The target was an ArsI/CadI family heavy metal resistance metalloenzyme from Alphaproteobacteria.

Target sequence: MKKMHIHINVDDLDASIKYYTALFGAEPTRRESDYAKWLLDDPAANVAISNHRRKAGVDHVGISLNSREELDVVANRLQGAEAPLTPQEDATCCYAKSNKYWSHDPQGAVWELFHTFGDSDTYGESGENPEHAASSNNACCSPAS

Starting minibinder: MTFVEELLDLFENERAAAYRALYAIAAELKNKKVIEQIGLVMFAHFQRRRGGGDLSAVRKHIERLDELIAQQ

In silico complex, binder last:
């Protein structure tokens, strides 16, 4: 089902996994050397943490949608409100493949609207979309540092 | 001061004003390409703030936005 999404940059992945495992009462749904994710049903949440030497704290929030059709409905509503959107098709990020839109509210809060359709063996980078690329390491969830 | 320089200054010194200005441009022009380019500016700035991008990427997207606005 639809889930609220939060991505948090952490400095210490193991300590953070211990904390969030206790907070949620569940082991991570996915765990990698640089990343962990909890897919929760109650509350309906997709919580991800990563250690890529970004500024610690909440990186962005979002909505995980169940289909491309649901994703496009939300994007169309935002477009009808003249809200800025940045699409990413067939993106590989956070060990997942997805279609997504990035949106920014009028205060600069960052929202990821996405539908995940597959897994990846690598953390991944934003695709070859030039609008997102500042360097070869510029992925949607990874720092270019 | 040019549009590019003014917007870069706002992002550096008064980020909320930069977002307000960009939203005002979006609402006034209602142009799909302009609004999409505003999104690219905002995303490039997000990447820079999180440590993932550089100023030249933000500037490049603002320069493109300036061109698109001039076409209106």
């Amino acid at each position: 089902m639809k889930k609220m999404h939060i991505h948090i940059n952490v400095d210490d992945l193991d300590a953070s996994i211990k904390y969030y495992t206790a907070l949620f009462g569940a082991e991570p749904t996915r765990r990698e050397s640089d990343y962990a994710k909890w897919l929760l049903d109650d509350p309906a949440a997709n919580v991800a943490i990563s250690n890529h030497r970004r500024k610690a704290g909440v990186d962005h929030v979002g909505i995980s949608l169940n289909s491309r059709e649901e994703l496009d409905v939300v994007a169309n509503r935002l477009q009808g409100a003249e809200a800025p959107l940045t699409p990413q098709e067939d993106a590989t990020c956070c060990y997942a493949k997805s279609n997504k839109y990035w949106s920014h509210d009028p205060q600069g809060a960052v929202w990821e609207l996405f539908h995940t359709f597959g897994d990846s063996d690598t953390y991944g980078e934003s695709g070859e979309n030039p609008e997102h690329a500042a360097s070869s390491n510029n992925a949607c969830c990874s720092p270019a540092s | 001061m040019t549009f590019v320089e003014e917007l870069l200054d706002l992002f550096e010194n008064e980020r909320a004003a930069a977002y307000r200005a960009l939203y005002a441009i979006a609402a006034e022009l209602k142009n799909k390409k302009v609004i999409e380019q505003i999104g690219l500016v905002m995303f490039a700035h997000f990447q820079r703030r999180r440590g993932g991008g550089d100023l030249s990427a933000v500037r490049k997207h603002i320069e493109r936005l300036d061109e698109l606005i001039a076409q209106q």

Every structure and outcome here reflects a computed view of the interface rather than a laboratory measurement.

## Trial 1: F43M

Binder F43, on helix 3, rested against target W102. Swapping it for methionine was predicted to be helpful, and the variant became the incumbent. M43 kept W102 and reached target P130, while binder R49 gained a hydrogen bond to the target's G108 backbone. A flexible chain may have fitted here better than a ring.

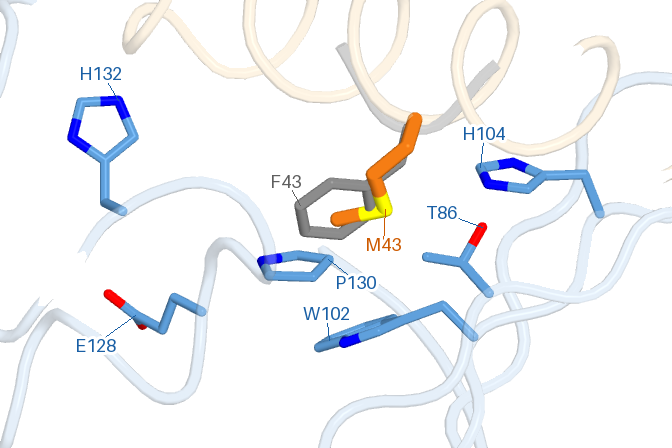
F43M near target W102 and P130, with the old side chain gray, the new one orange and target residues blue. In every panel, a dashed line is a polar contact in that particular model; the text follows the consensus of the predictions, so the two can differ.

## Trial 2: Y23S/M42S/F46R/H61Y

Binder Y23 and M42 shared target P84 and H104, F46 covered target D59, H104 and V110, and H61 hydrogen-bonded to target E131. Predicted affinity was far lower, with no reliable placement of the binder. Stripping so much nonpolar surface probably undid the interface, though no single swap could be blamed.

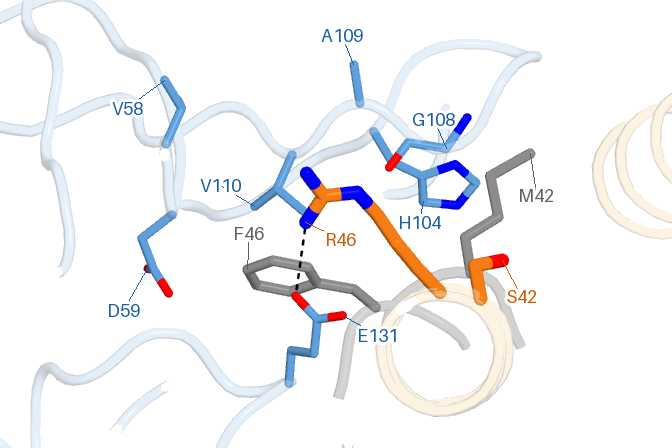
F46R and M42S with target D59, H104 and V110.

## Trial 3: Y19W/R20A/K30D/G52Y

On the binder, Y19 lay against target Q107 and G108, R20 grazed target P106, K30 formed a salt bridge with target E82, and G52 had no lasting partner. The set was predicted to be very harmful. No convincing complex emerged, perhaps because tryptophan fitted poorly or aspartate repelled E82.

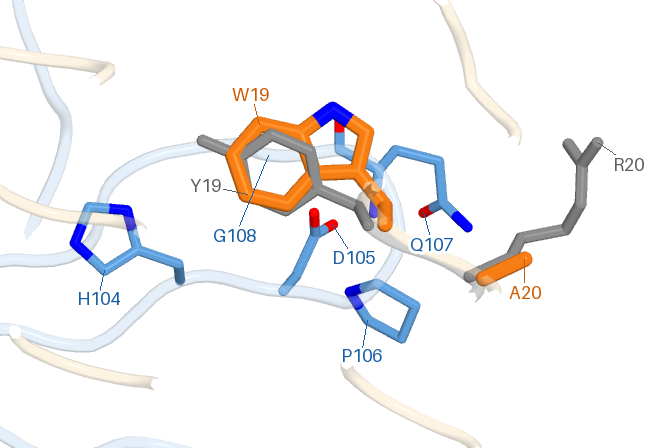
Y19W and R20A laid onto the earlier pose, beside target P106, Q107 and G108.

## Trial 4: R50W

From helix 3, binder R50 formed a salt bridge with target D59, lay alongside R54 and hydrogen-bonded to the K55 and E128 backbones. Tryptophan left predicted affinity far lower. The binder shifted, W50 touched only D59, and binder M43, Q47 and R49 lost contacts. Lost charge and added bulk probably both contributed.

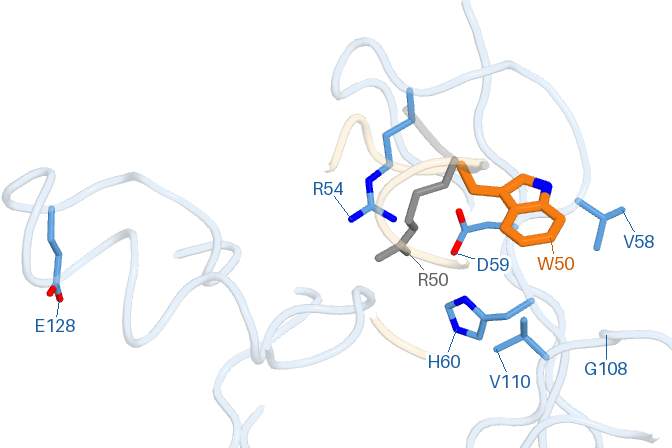
R50W among target R54, D59 and E128.

## Trial 5: K30R/G39W/M42Q/G51N

Binder K30 paired with target E82, G39 skimmed target P84, T86 and H104, M42 leaned on P84 and H104, and G51 made no stable contact. Together the swaps were predicted to be strongly harmful. The binder docked differently, with R30 at target E89, Q42 at T86, and W39 across a target patch including W102 and P130. The large ring or the polar glutamine may have disfavored the original arrangement.

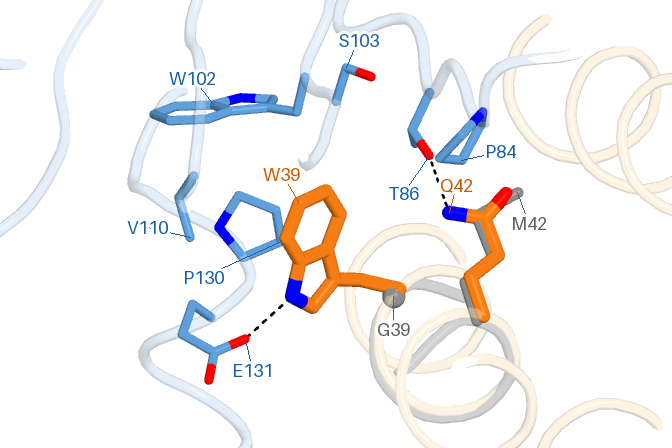
G39W and M42Q near target T86, W102 and P130, with the old binder laid onto the new pose.

## Trial 6: I38F

Binder I38, on helix 3, touched target P84. With phenylalanine, predicted affinity was much lower and the binding position became uncertain. The space beside the proline was probably too tight for a rigid ring.

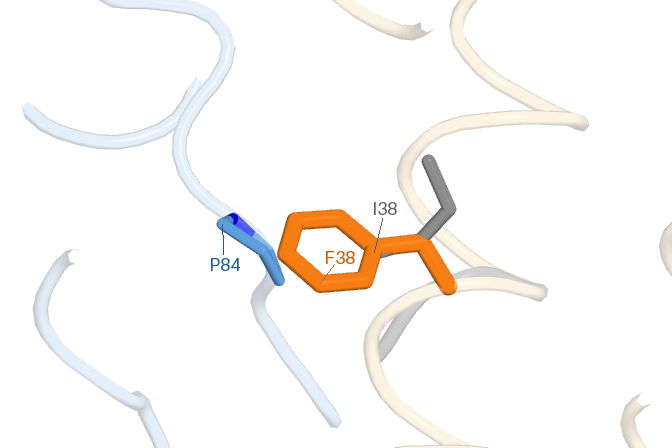
I38F laid onto the earlier pose, next to target P84.

## Trial 7: Y19L

Binder Y19 extended from helix 2 to target Q107 and G108. Leucine was predicted to be very harmful, leaving no well-defined complex. Hydrophobic character alone apparently could not replace a flat ring against this loop.

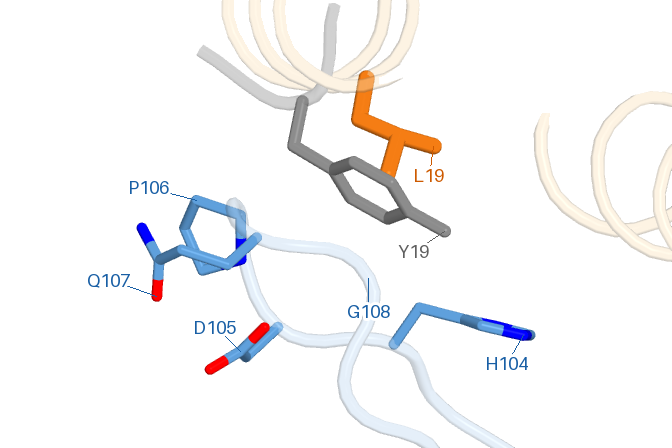
Y19L beside target Q107 and G108.

## Trial 8: Y19Q

The same binder tyrosine, against target Q107 and G108, became glutamine. Predicted affinity was again far lower, and the binder could not be placed reliably. With both polar and aliphatic replacements failing, tyrosine's shape seemed important.

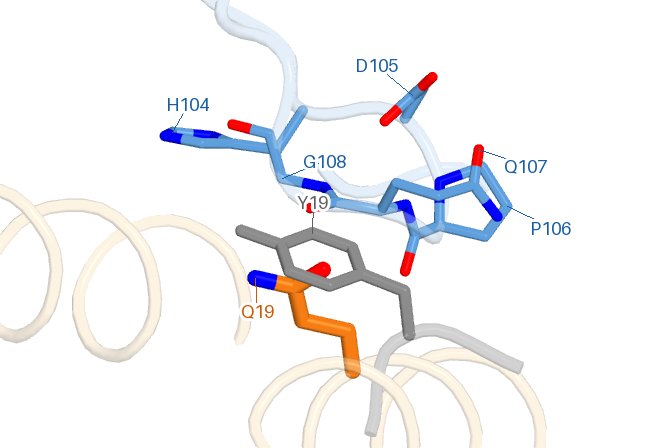
Y19Q facing target H104 through G108.

## Trial 9: R20L/A26L/I35V/M42S

Binder R20 and A26 brushed target P106 and E82 respectively, while I35 met E82 and M42 met target P84 and H104. The combination was predicted to be highly harmful and gave no dependable arrangement. It shared M42S with trial 2, making lost packing there a suspect, though that swap was not isolated.

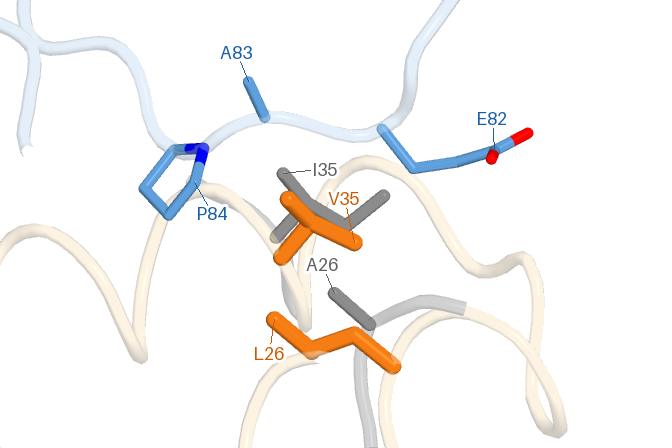
I35V and A26L laid onto the earlier pose, by target E82, A83 and P84.

## Trial 10: M42F

Binder M42, on helix 3, spanned target P84 and H104. Predicted affinity was higher with phenylalanine, which joined M43 in the incumbent. F42 kept the same partners, while binder Y23, I35 and M43 gained target A83, P84 and T86 respectively. An aromatic face suits proline and histidine rings, and may have seated the neighboring side chains more snugly.

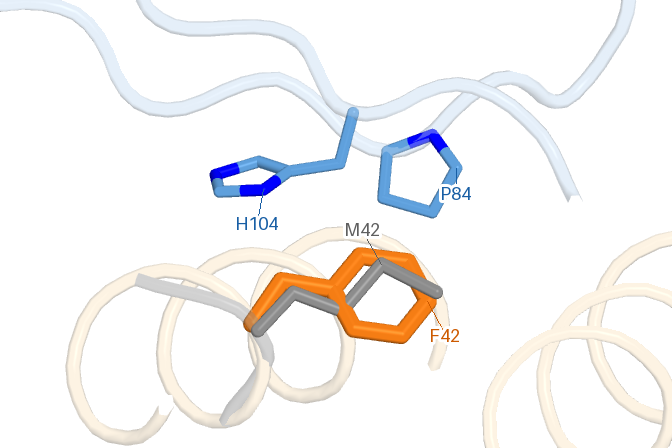
M42F against target P84 and H104.

## Trial 11: R50M

Binder R50 now formed salt bridges with target D59 and E128. Methionine was predicted to be harmful. M50 still touched target R54 and D59 and kept the K55 backbone bond, but the salt bridges vanished and nearby contacts changed. Together with R50W, this suggested that positive charge mattered despite the adjacent R54.

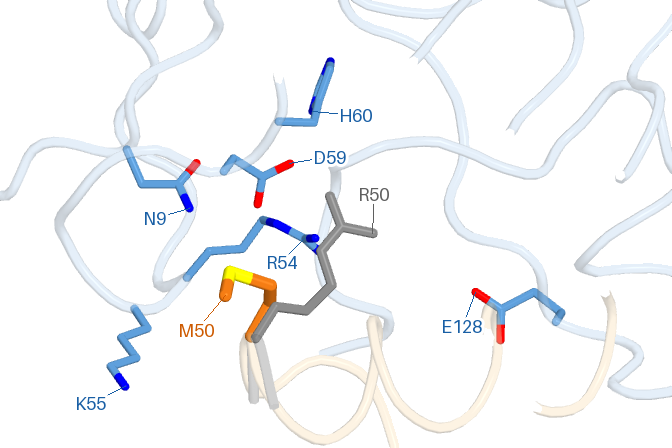
R50M with target R54, K55, D59 and E128.

## Trial 12: G39M

On helix 3, the backbone of binder G39 hydrogen-bonded to target T86. The swap was predicted to be harmless but offered no clear gain, so the incumbent stayed. M39 met target W102, H104 and P130 in a different binding orientation, where new packing may have offset the lost bond.

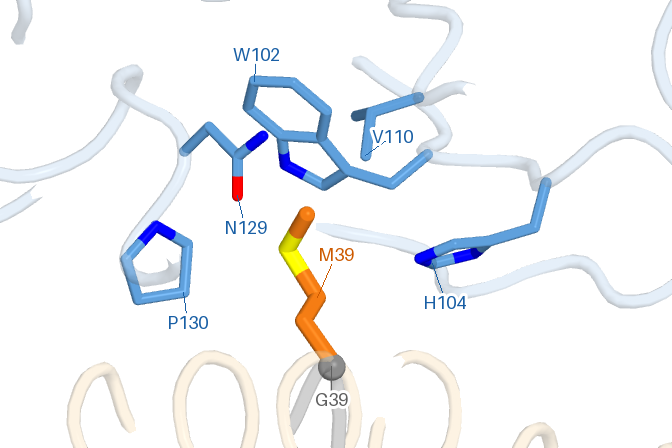
G39M near target W102, H104 and P130, with the old binder laid onto the new pose.

## Trial 13: I35F

Binder I35, early in helix 3, sat against target E82 and P84. Phenylalanine brought far lower predicted affinity and no trustworthy docking. As at binder position 38, a ring may have crowded this target loop.

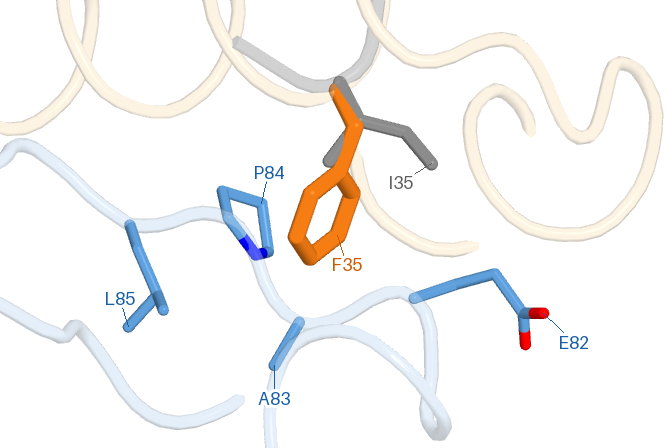
I35F laid onto the earlier pose, alongside target E82 through L85.

## Trial 14: I35R/H45E/K60E/I62L

Of these binder residues, only I35 consistently touched the target, at E82 and P84. The set was predicted to be helpful, and all four swaps entered the incumbent. R35 lay along target E82, A83 and P84, hydrogen-bonded to Q79 and formed a salt bridge with E82. Binder K30 lost its own bridge, and Y19 and R49 also gave up contacts. Arginine's reach and charge plausibly suited the site, but the gain belonged to the whole set.

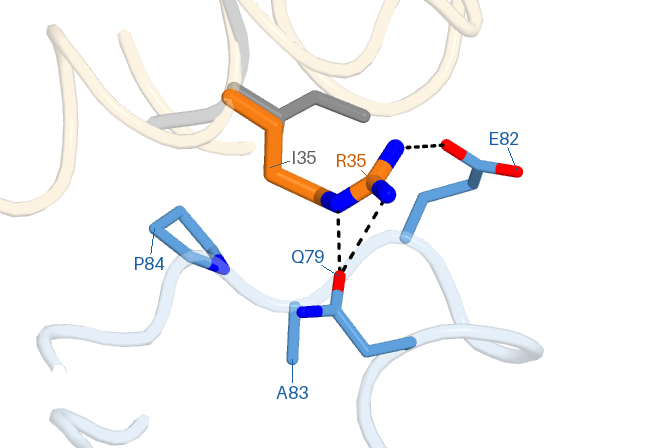
I35R with target Q79, E82, A83 and P84.

## Trial 15: R15P/F46M/E60K/R64E

Binder F46 covered target D59, W102, H104 and V110, and R15 lightly touched target Q107 and G108. Binder E60 and R64 had no regular target partners. Predicted affinity came out lower. M46 retained only W102 and V110, and P15 made no lasting contact. Reduced coverage was a plausible cause, as was proline disturbing helix 2.

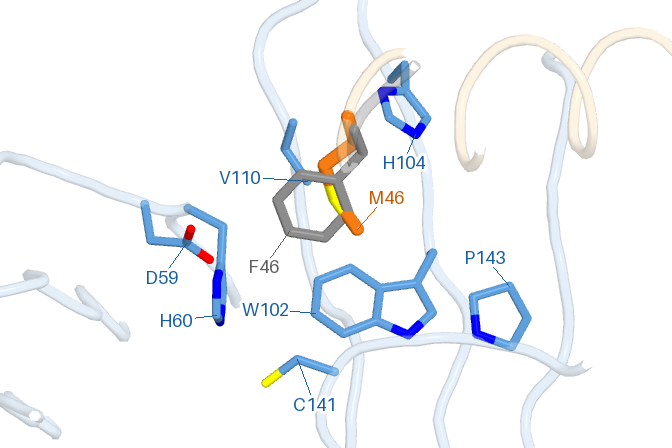
F46M among target D59, W102, H104 and V110.

## Trial 16: V34I/R35I/E60K/Q72N

Binder R35 engaged target Q79 and E82 through P84, while the other three positions lacked stable target contacts. Predicted affinity was essentially unchanged, and the incumbent stood. I35 returned to E82 and P84, and binder K30 regained its salt bridge, perhaps compensating. Arginine thus seemed dispensable, and the contacts left trial 14's gain unexplained.

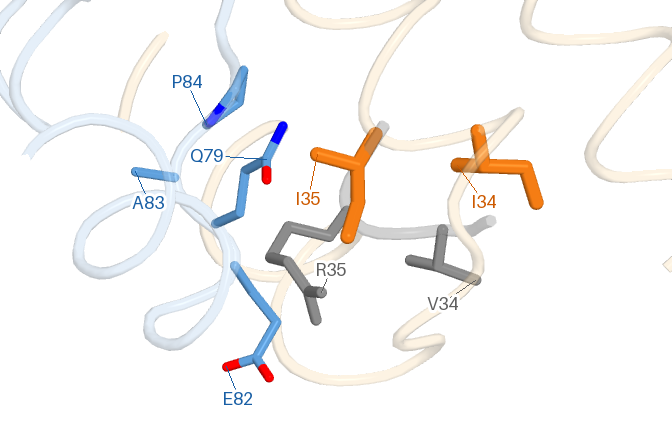
R35I and V34I near target Q79, E82 and P84.

## The final design and what the predictions favored

The best design came from trial 14, with far higher predicted affinity than the start, and carried I35R/M42F/F43M/H45E/K60E/I62L.

Final sequence: MTFVEELLDLFENERAAAYRALYAIAAELKNKKVREQIGLVFMAEFQRRRGGGDLSAVREHLERLDELIAQQ

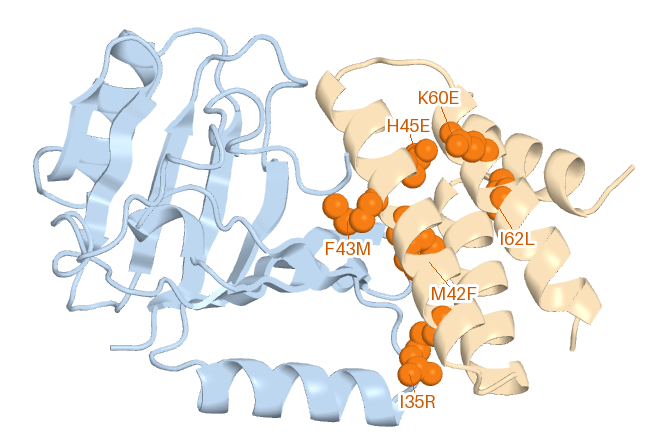
The whole final complex, with the target pale blue, the binder pale orange and side chains that differ from the start as orange spheres.

The predictions favored an aromatic binder face over target P84, W102, H104 and the loop that follows. Single swaps supported tyrosine at binder position 19 and phenylalanine at 42, with flexible methionine at 43. Binder Y23 and F46 made broad contacts, though they were changed only in combinations. At the edges, the predictions preferred arginine at 50 facing target D59, isoleucine at 38, and arginine or isoleucine at 35, with binder R35 or K30 pairing with target E82. Glycine at 39 preserved the binding orientation.

They disfavored phenylalanine at binder positions 35 and 38, leucine or glutamine at 19, uncharged replacements at 50, and combinations that made the central nonpolar face polar.